# Designing a minibinder for a Streptomyces Knr4/Smi1-like protein

The site on this Streptomyces Knr4/Smi1-like domain-containing protein poses a mixed chemical problem. Acidic side chains, aromatic rings and exposed backbone lie close together, mostly on loops, so a binder has to cover nonpolar surface without stranding polar groups away from water.

Target sequence: MNETEQLLEQVTARARDAVREHGKPRPAPLADGETDRTESALGFALPPLLAALYTRVGDGGFGPEYGLLPLRQAIAAYEAGRSSDWGWPEGVLPIADLGCAMSACVDCRSETARMLLFEPNPGDPDLAWYHLSPSLADWLRDWLDGTGWFREEWDEDETDAGPWAEFSSRI

The starting design is a helical minibinder of 72 residues: NEEEKELEEEIAELIEEIFELINKLFKKGRKFVIKQFNKELDERLETNSPKETRTFLKREKKKLKWILKRMQ

The two are predicted to dock like this:
Amino acid sequence: MNETEQLLEQVTARARDAVREHGKPRPAPLADGETDRTESALGFALPPLLAALYTRVGDGGFGPEYGLLPLRQAIAAYEAGRSSDWGWPEGVLPIADLGCAMSACVDCRSETARMLLFEPNPGDPDLAWYHLSPSLADWLRDWLDGTGWFREEWDEDETDAGPWAEFSSRI
Amino acid sequence: NEEEKELEEEIAELIEEIFELINKLFKKGRKFVIKQFNKELDERLETNSPKETRTFLKREKKKLKWILKRMQ
């Protein structure tokens, strides 16, 4: 079993345990055709791991922090951002609500499916974007392991949430 | 017992601190952030253990403090 399949198994197990332990139902997985239709509407492909999360684990309701958004909800948020005057970067899909008005986003144009943090509270788009994780896979592994962004004891220093320098080239 | 009581008191203190931080940091969108936090908190209080709830609250507080530092 390759590393991607191992990760999907671990995420699935964690989602199943949450239903069993906490009684939270998880939306059913999407059909493969639904993700294909989504990619056609967006004009770019979802990273394979992200598509697999939606088709193999569930249509949101699991994962780090407040959980992944249902895919339609993520698309709606992306399209709203793109059509606004705020300058939402092309190909950056908001996939999870982090609370505090922040979102975890995947850069669908990146080779690694890097994770970006959207933190809009300063009110300036040039100040809203940070690196969250080198990849979607790493973000999920850190979550499962309780490391990185997800470690309980990170204190005065933020982890490696440094500014995303490519923002202006992506609007 | 004593440890359970201390945990419940810590949870109450964390909730209070979080509301204070939200009120301090957000002028626009405050109502949205409070509604978002309350919805998630209510679900976790119903479904999670007290230790899991404390972990969630500590994370929310850390995120708010991180935002505060960046606004200074």

All structures and outcomes here are computed, not measured. Each variant makes one or more swaps in the parent, the best binder so far.

## Helix 3 and the central loops

The first variant combines T47S, R59W and R70M, and predicted affinity decreases sharply. Binder R59 forms a salt bridge with target E65 and a hydrogen bond to the backbone of target W149; tryptophan lies against target E65 and F150 but makes neither bond. Serine loses threonine's contact with target H22, while methionine stays on target Y130. The lost charge pairing is a plausible cause, though no swap is isolated.

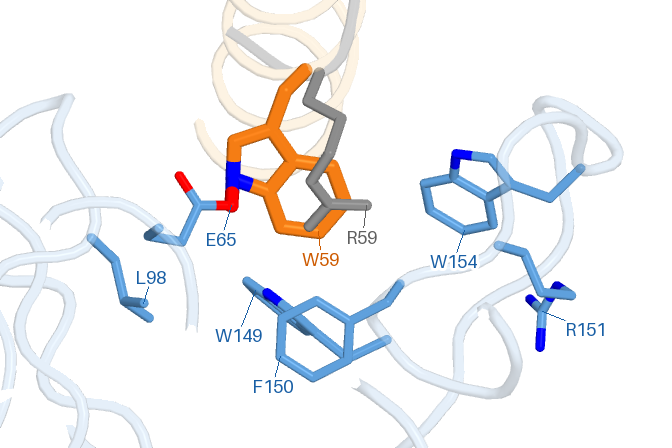
R59W near target E65, W149 and F150, with the old side chain gray, the new one orange and target residues blue. Each close-up shows one of several predicted models, with close polar atoms joined by dashes; a bond that most other predictions lack is treated as absent in the text.

E60R alone is expected to hurt. Binder E60 sits near the like charge of target E65, but it also rests against target Y66 and hydrogen-bonds to it. Arginine touches target C100 instead, suggesting that holding the tyrosine matters more than relieving the repulsion.

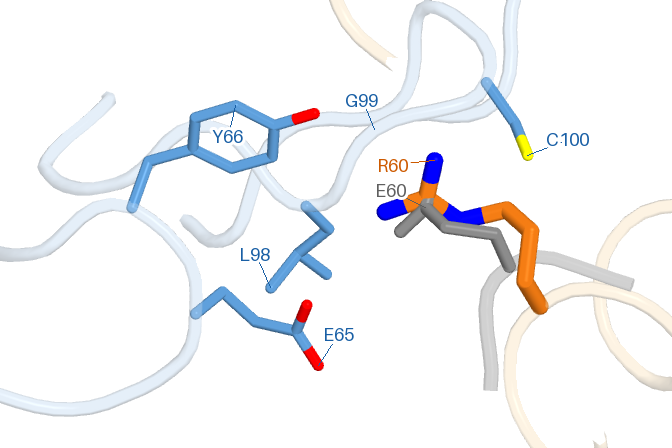
E60R beside target E65, Y66 and C100.

Pairing W66Y with R70V brings a large decrease in predicted affinity. The binder's tryptophan spans target M102, L117, E119 and Y130, whereas tyrosine reaches only L117. Valine keeps arginine's contact with target Y130 and adds E119. The smaller ring probably covers this strand surface less well, although either swap could contribute.

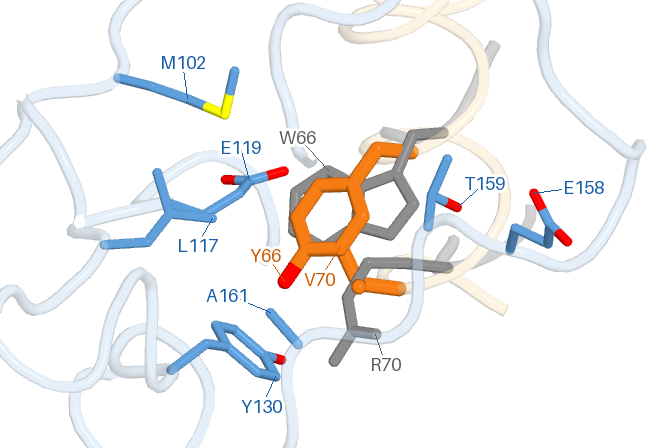
W66Y and R70V with target M102, L117, E119 and Y130.

With G29S, R44Y and K58R, predicted affinity increases, and this variant becomes the parent. Serine adds a hydrogen bond to target N121 where glycine has no steady contact. Arginine forms a salt bridge with target E152, which lysine only grazes. These polar gains may outweigh the bond to the target's E65 backbone that R44Y gives up.

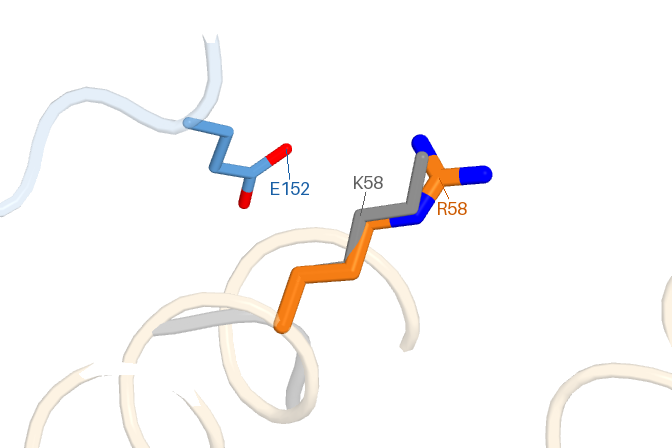
K58R next to target E152.

On the new parent, E60F is expected to hurt badly. Like arginine, phenylalanine leaves target Y66 for C100, and hydrogen bonds from binder N48 and E52 to target H22 also vanish. Both replacements remove an apparent charge conflict, yet both lose the glutamate's bond to the tyrosine, a likely shared cost.

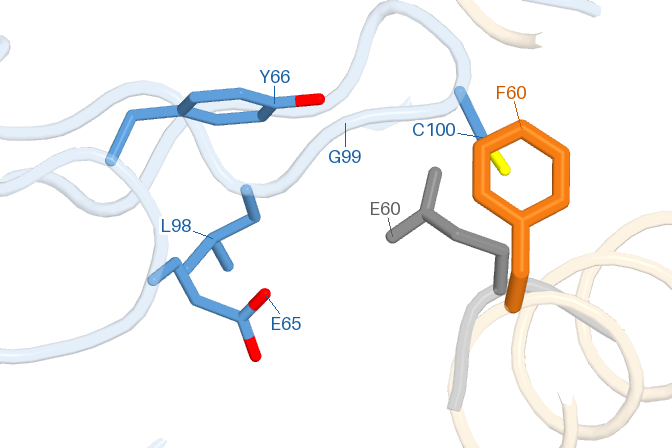
E60F among target E65, Y66 and C100.

F32I with E40T leaves predicted affinity about the same, so neither is kept. Isoleucine only brushes target A101, where phenylalanine makes fuller contact, while threonine touches target Y66 as glutamate does.

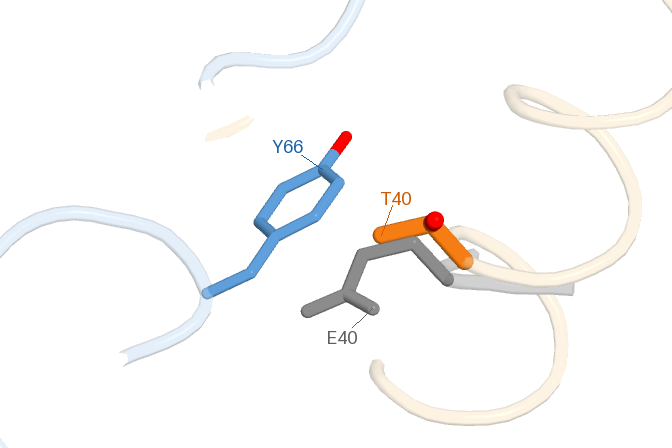
E40T beside target Y66.

## The acidic loop around target W154

The conservative swap R59K increases predicted affinity and is carried forward. Lysine keeps the salt bridge to target E65 but lies along target R151 and E152 instead of F150. Nearby, binder K62 gains contact with target E156, and binder W66 bonds to the backbone of target T159. The slimmer cation may let the helix settle more closely against this loop.

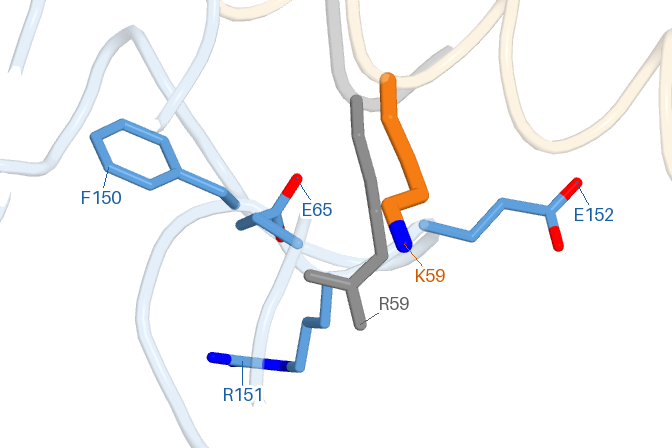
R59K with target E65, F150, R151 and E152.

Predicted affinity decreases steeply for K62Y, L64S and R70N together. In the parent, K62 bonds to the backbone of target E152 and W154, L64 covers target C100, and R70 bonds to target Y130. The variant cannot be placed reliably on the target, so its contacts are unknown. Shedding positive charge and nonpolar surface at once may be too costly.

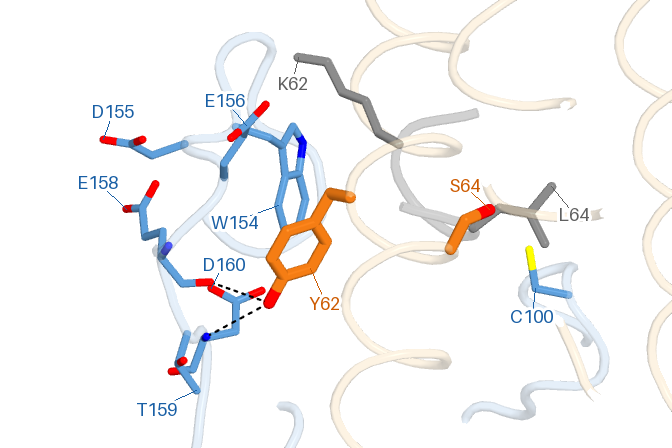
K62Y and L64S with target C100, W154 and E156.

The combination of F56Q, R58K and K62D is also expected to hurt greatly, again without a dependable model of the complex. It removes the ring resting on target Y66, reverts the arginine paired with target E152, and puts an acid where lysine meets the target's acidic loop. Repulsion is a reasonable guess, but the effects cannot be separated.

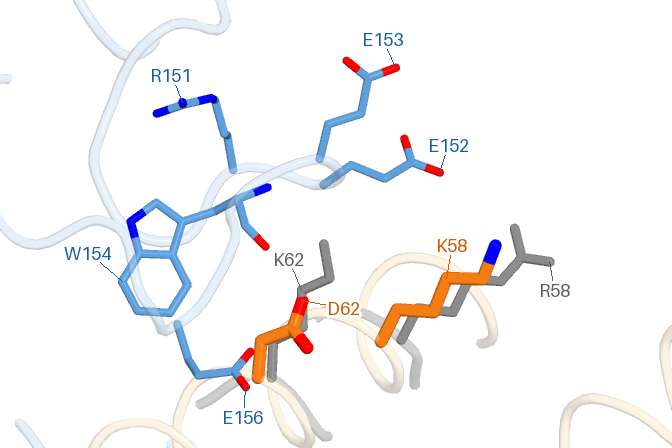
K62D and R58K near target E152, W154 and E156.

A variant carrying F26H, K59M and K62M decreases predicted affinity. Histidine retains the contact with target P122. The methionines still touch the target, at F150 and at W154 and D155 respectively, but lose the lysines' salt bridge to target E65 and their backbone hydrogen bonds. Similar length seems a poor substitute for a charged tip.

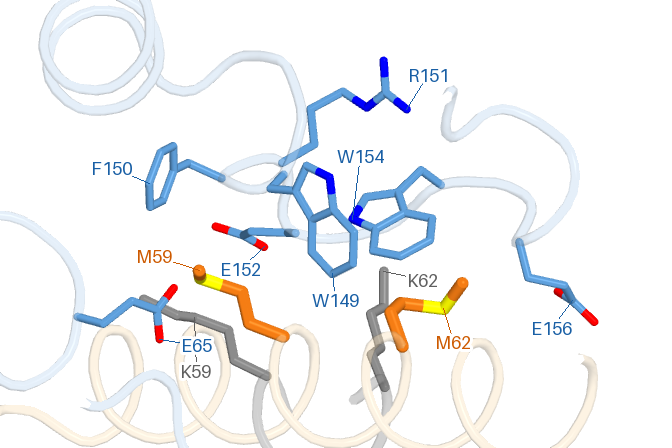
K62M and K59M with target E65, F150, E152 and W154.

## Around target C100 and the neighboring strands

K63H and I67V together cause a large drop in predicted affinity. Histidine preserves lysine's bond to the backbone of target L98 and adds one to target W149, but forfeits the salt bridge to target E65. Valine touches target M102, E119 and N121, just as isoleucine does. The missing charge is the likelier explanation, though valine could also fit more loosely.

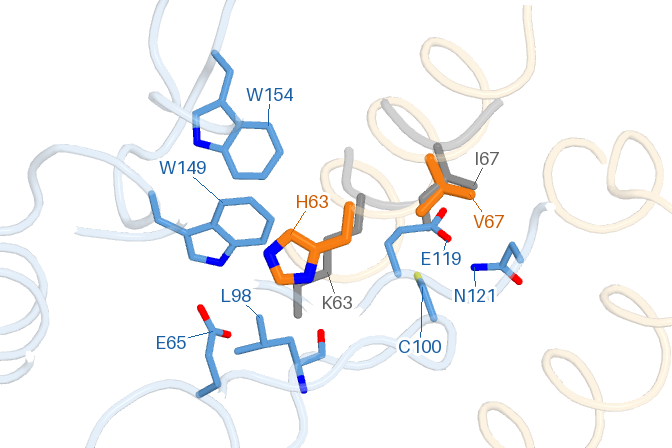
K63H and I67V among target E65, L98, E119, N121 and W149.

Combining Q36E, F56L and E60R is expected to hurt substantially. Binder Q36 bonds to the backbone of target C100 and A101; glutamate loses the latter bond and brings negative charge close to target D97. Leucine loses phenylalanine's contact with target Y66, and binder K59 loses its salt bridge. Arginine does hydrogen-bond to target Y66 here, though without glutamate's packing, so that bond alone appears insufficient.

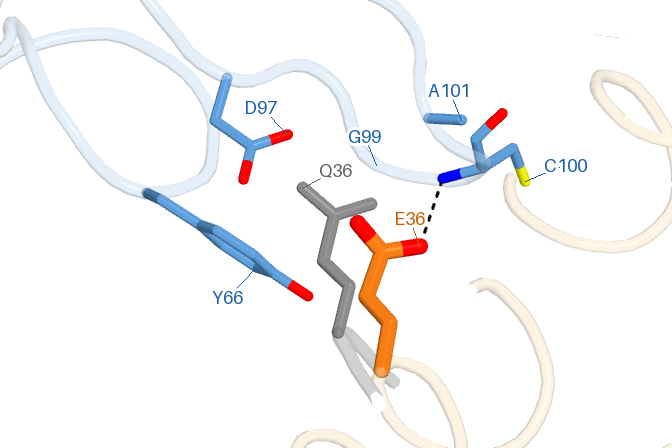
Q36E near target Y66, D97, C100 and A101.

F26P plus R70K is expected to help, and both swaps pass into the parent. Lysine keeps arginine's hydrogen bond to target Y130 and adds a salt bridge to target E119. In the binder's loop, proline meets target N121, whereas phenylalanine meets P122. The new charge pair suits this acidic surface, but a stiffer loop could also contribute.

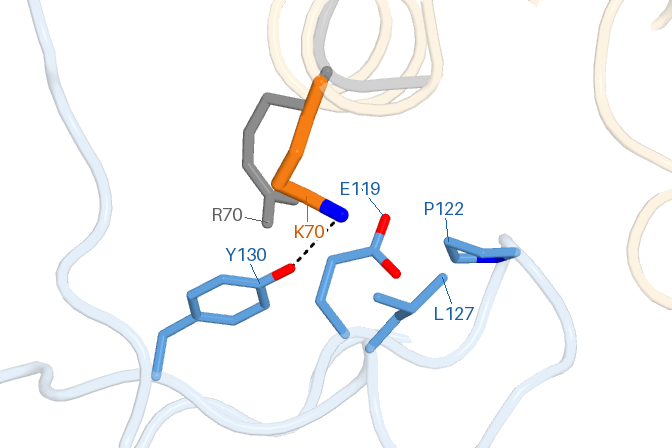
R70K with target E119, P122, L127 and Y130.

## The edge at target H22, K24 and Y66

Predicted affinity holds roughly steady with N48Y and T55S, and the parent stays. Tyrosine trades asparagine's hydrogen bond to target H22 for one to target K24 and leans against both, while serine preserves threonine's bond to target E152. Binder K59 loses its salt bridge, perhaps offsetting the added contact.

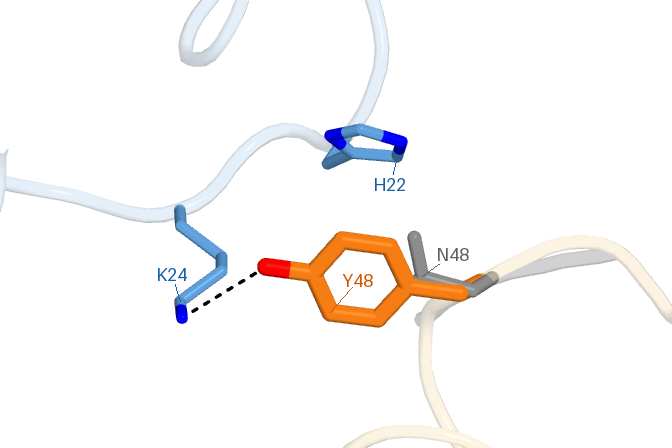
N48Y beside target H22 and K24.

E40T, now on its own, decreases predicted affinity. Threonine scarcely reaches target Y66, which also loses its contact with binder Q36 and its hydrogen bond to binder E60. Alongside F32I in an earlier parent, threonine keeps that ring contact with little change in outcome, so the cost seems to depend on its surroundings.

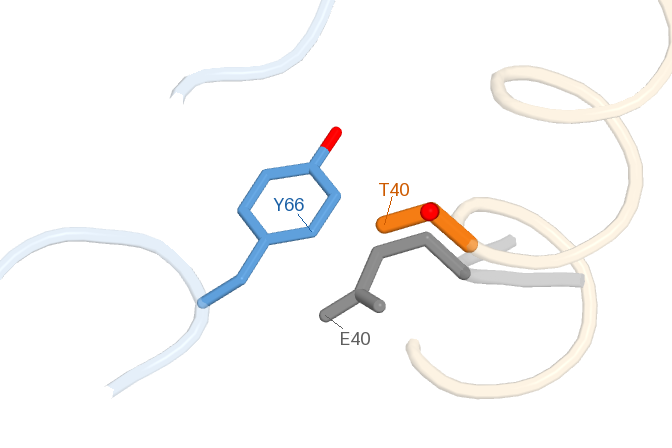
E40T and target Y66.

E43A with T47S makes little difference to predicted affinity and is not adopted. Binder position 43 only skims the target either way. Serine touches target H22, but threonine's backbone bond to that residue and its contact with target K24 are lost. This tolerance hints that T47S is not the main liability in the first variant.

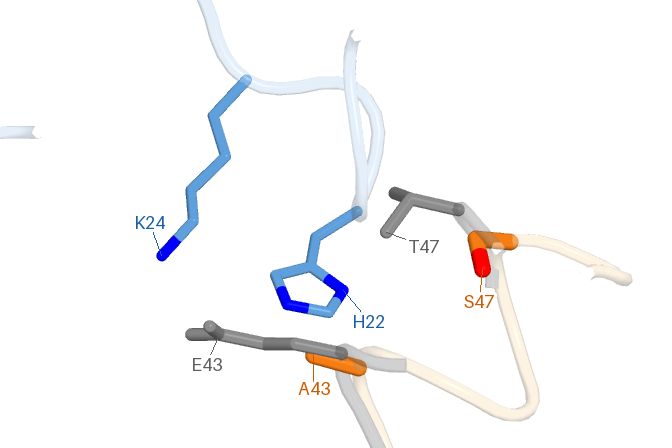
T47S and E43A near target H22 and K24.

## What the interface asks of a binder

The best design carries F26P, G29S, R44Y, K58R, R59K and R70K. Its modelled interface is confident, and its predicted affinity is far above that of the start.

Final sequence: NEEEKELEEEIAELIEEIFELINKLPKKSRKFVIKQFNKELDEYLETNSPKETRTFLRKEKKKLKWILKKMQ

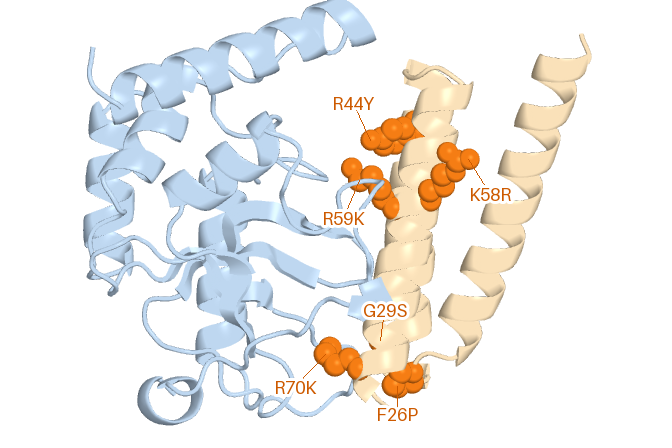
The final complex, with the target pale blue, the binder pale orange and side chains that differ from the start as orange spheres.

The predictions favor a binder whose helix 3 presents positive side chains to the target's acids and exposed backbone. Binder R58 pairs with target E152, binder K59 and K63 with target E65, and binder K70 with target E119, while binder K62 bonds to the acidic loop's backbone. Shape matters as well as charge: lysine is preferred to arginine at 59, the only gain traced to a single swap.

Between these charges, the models favor a broad aromatic at binder position 66 and nonpolar side chains at 64 and 67. Around target Y66 and C100 they favor binder Q36, E40, F56 and E60, the last despite its acidic neighbor. A small hydrogen-bonding residue at binder position 29 suits target N121. Most of these preferences rest on grouped swaps and remain tentative.

The predictions argue against neutral or acidic replacements for binder lysines 59, 62 and 63, an acid facing target D97, a smaller ring at binder position 66, and swaps that loosen the hold on target Y66. Binder positions 43, 47, 48 and 55 appear to leave more room for variation.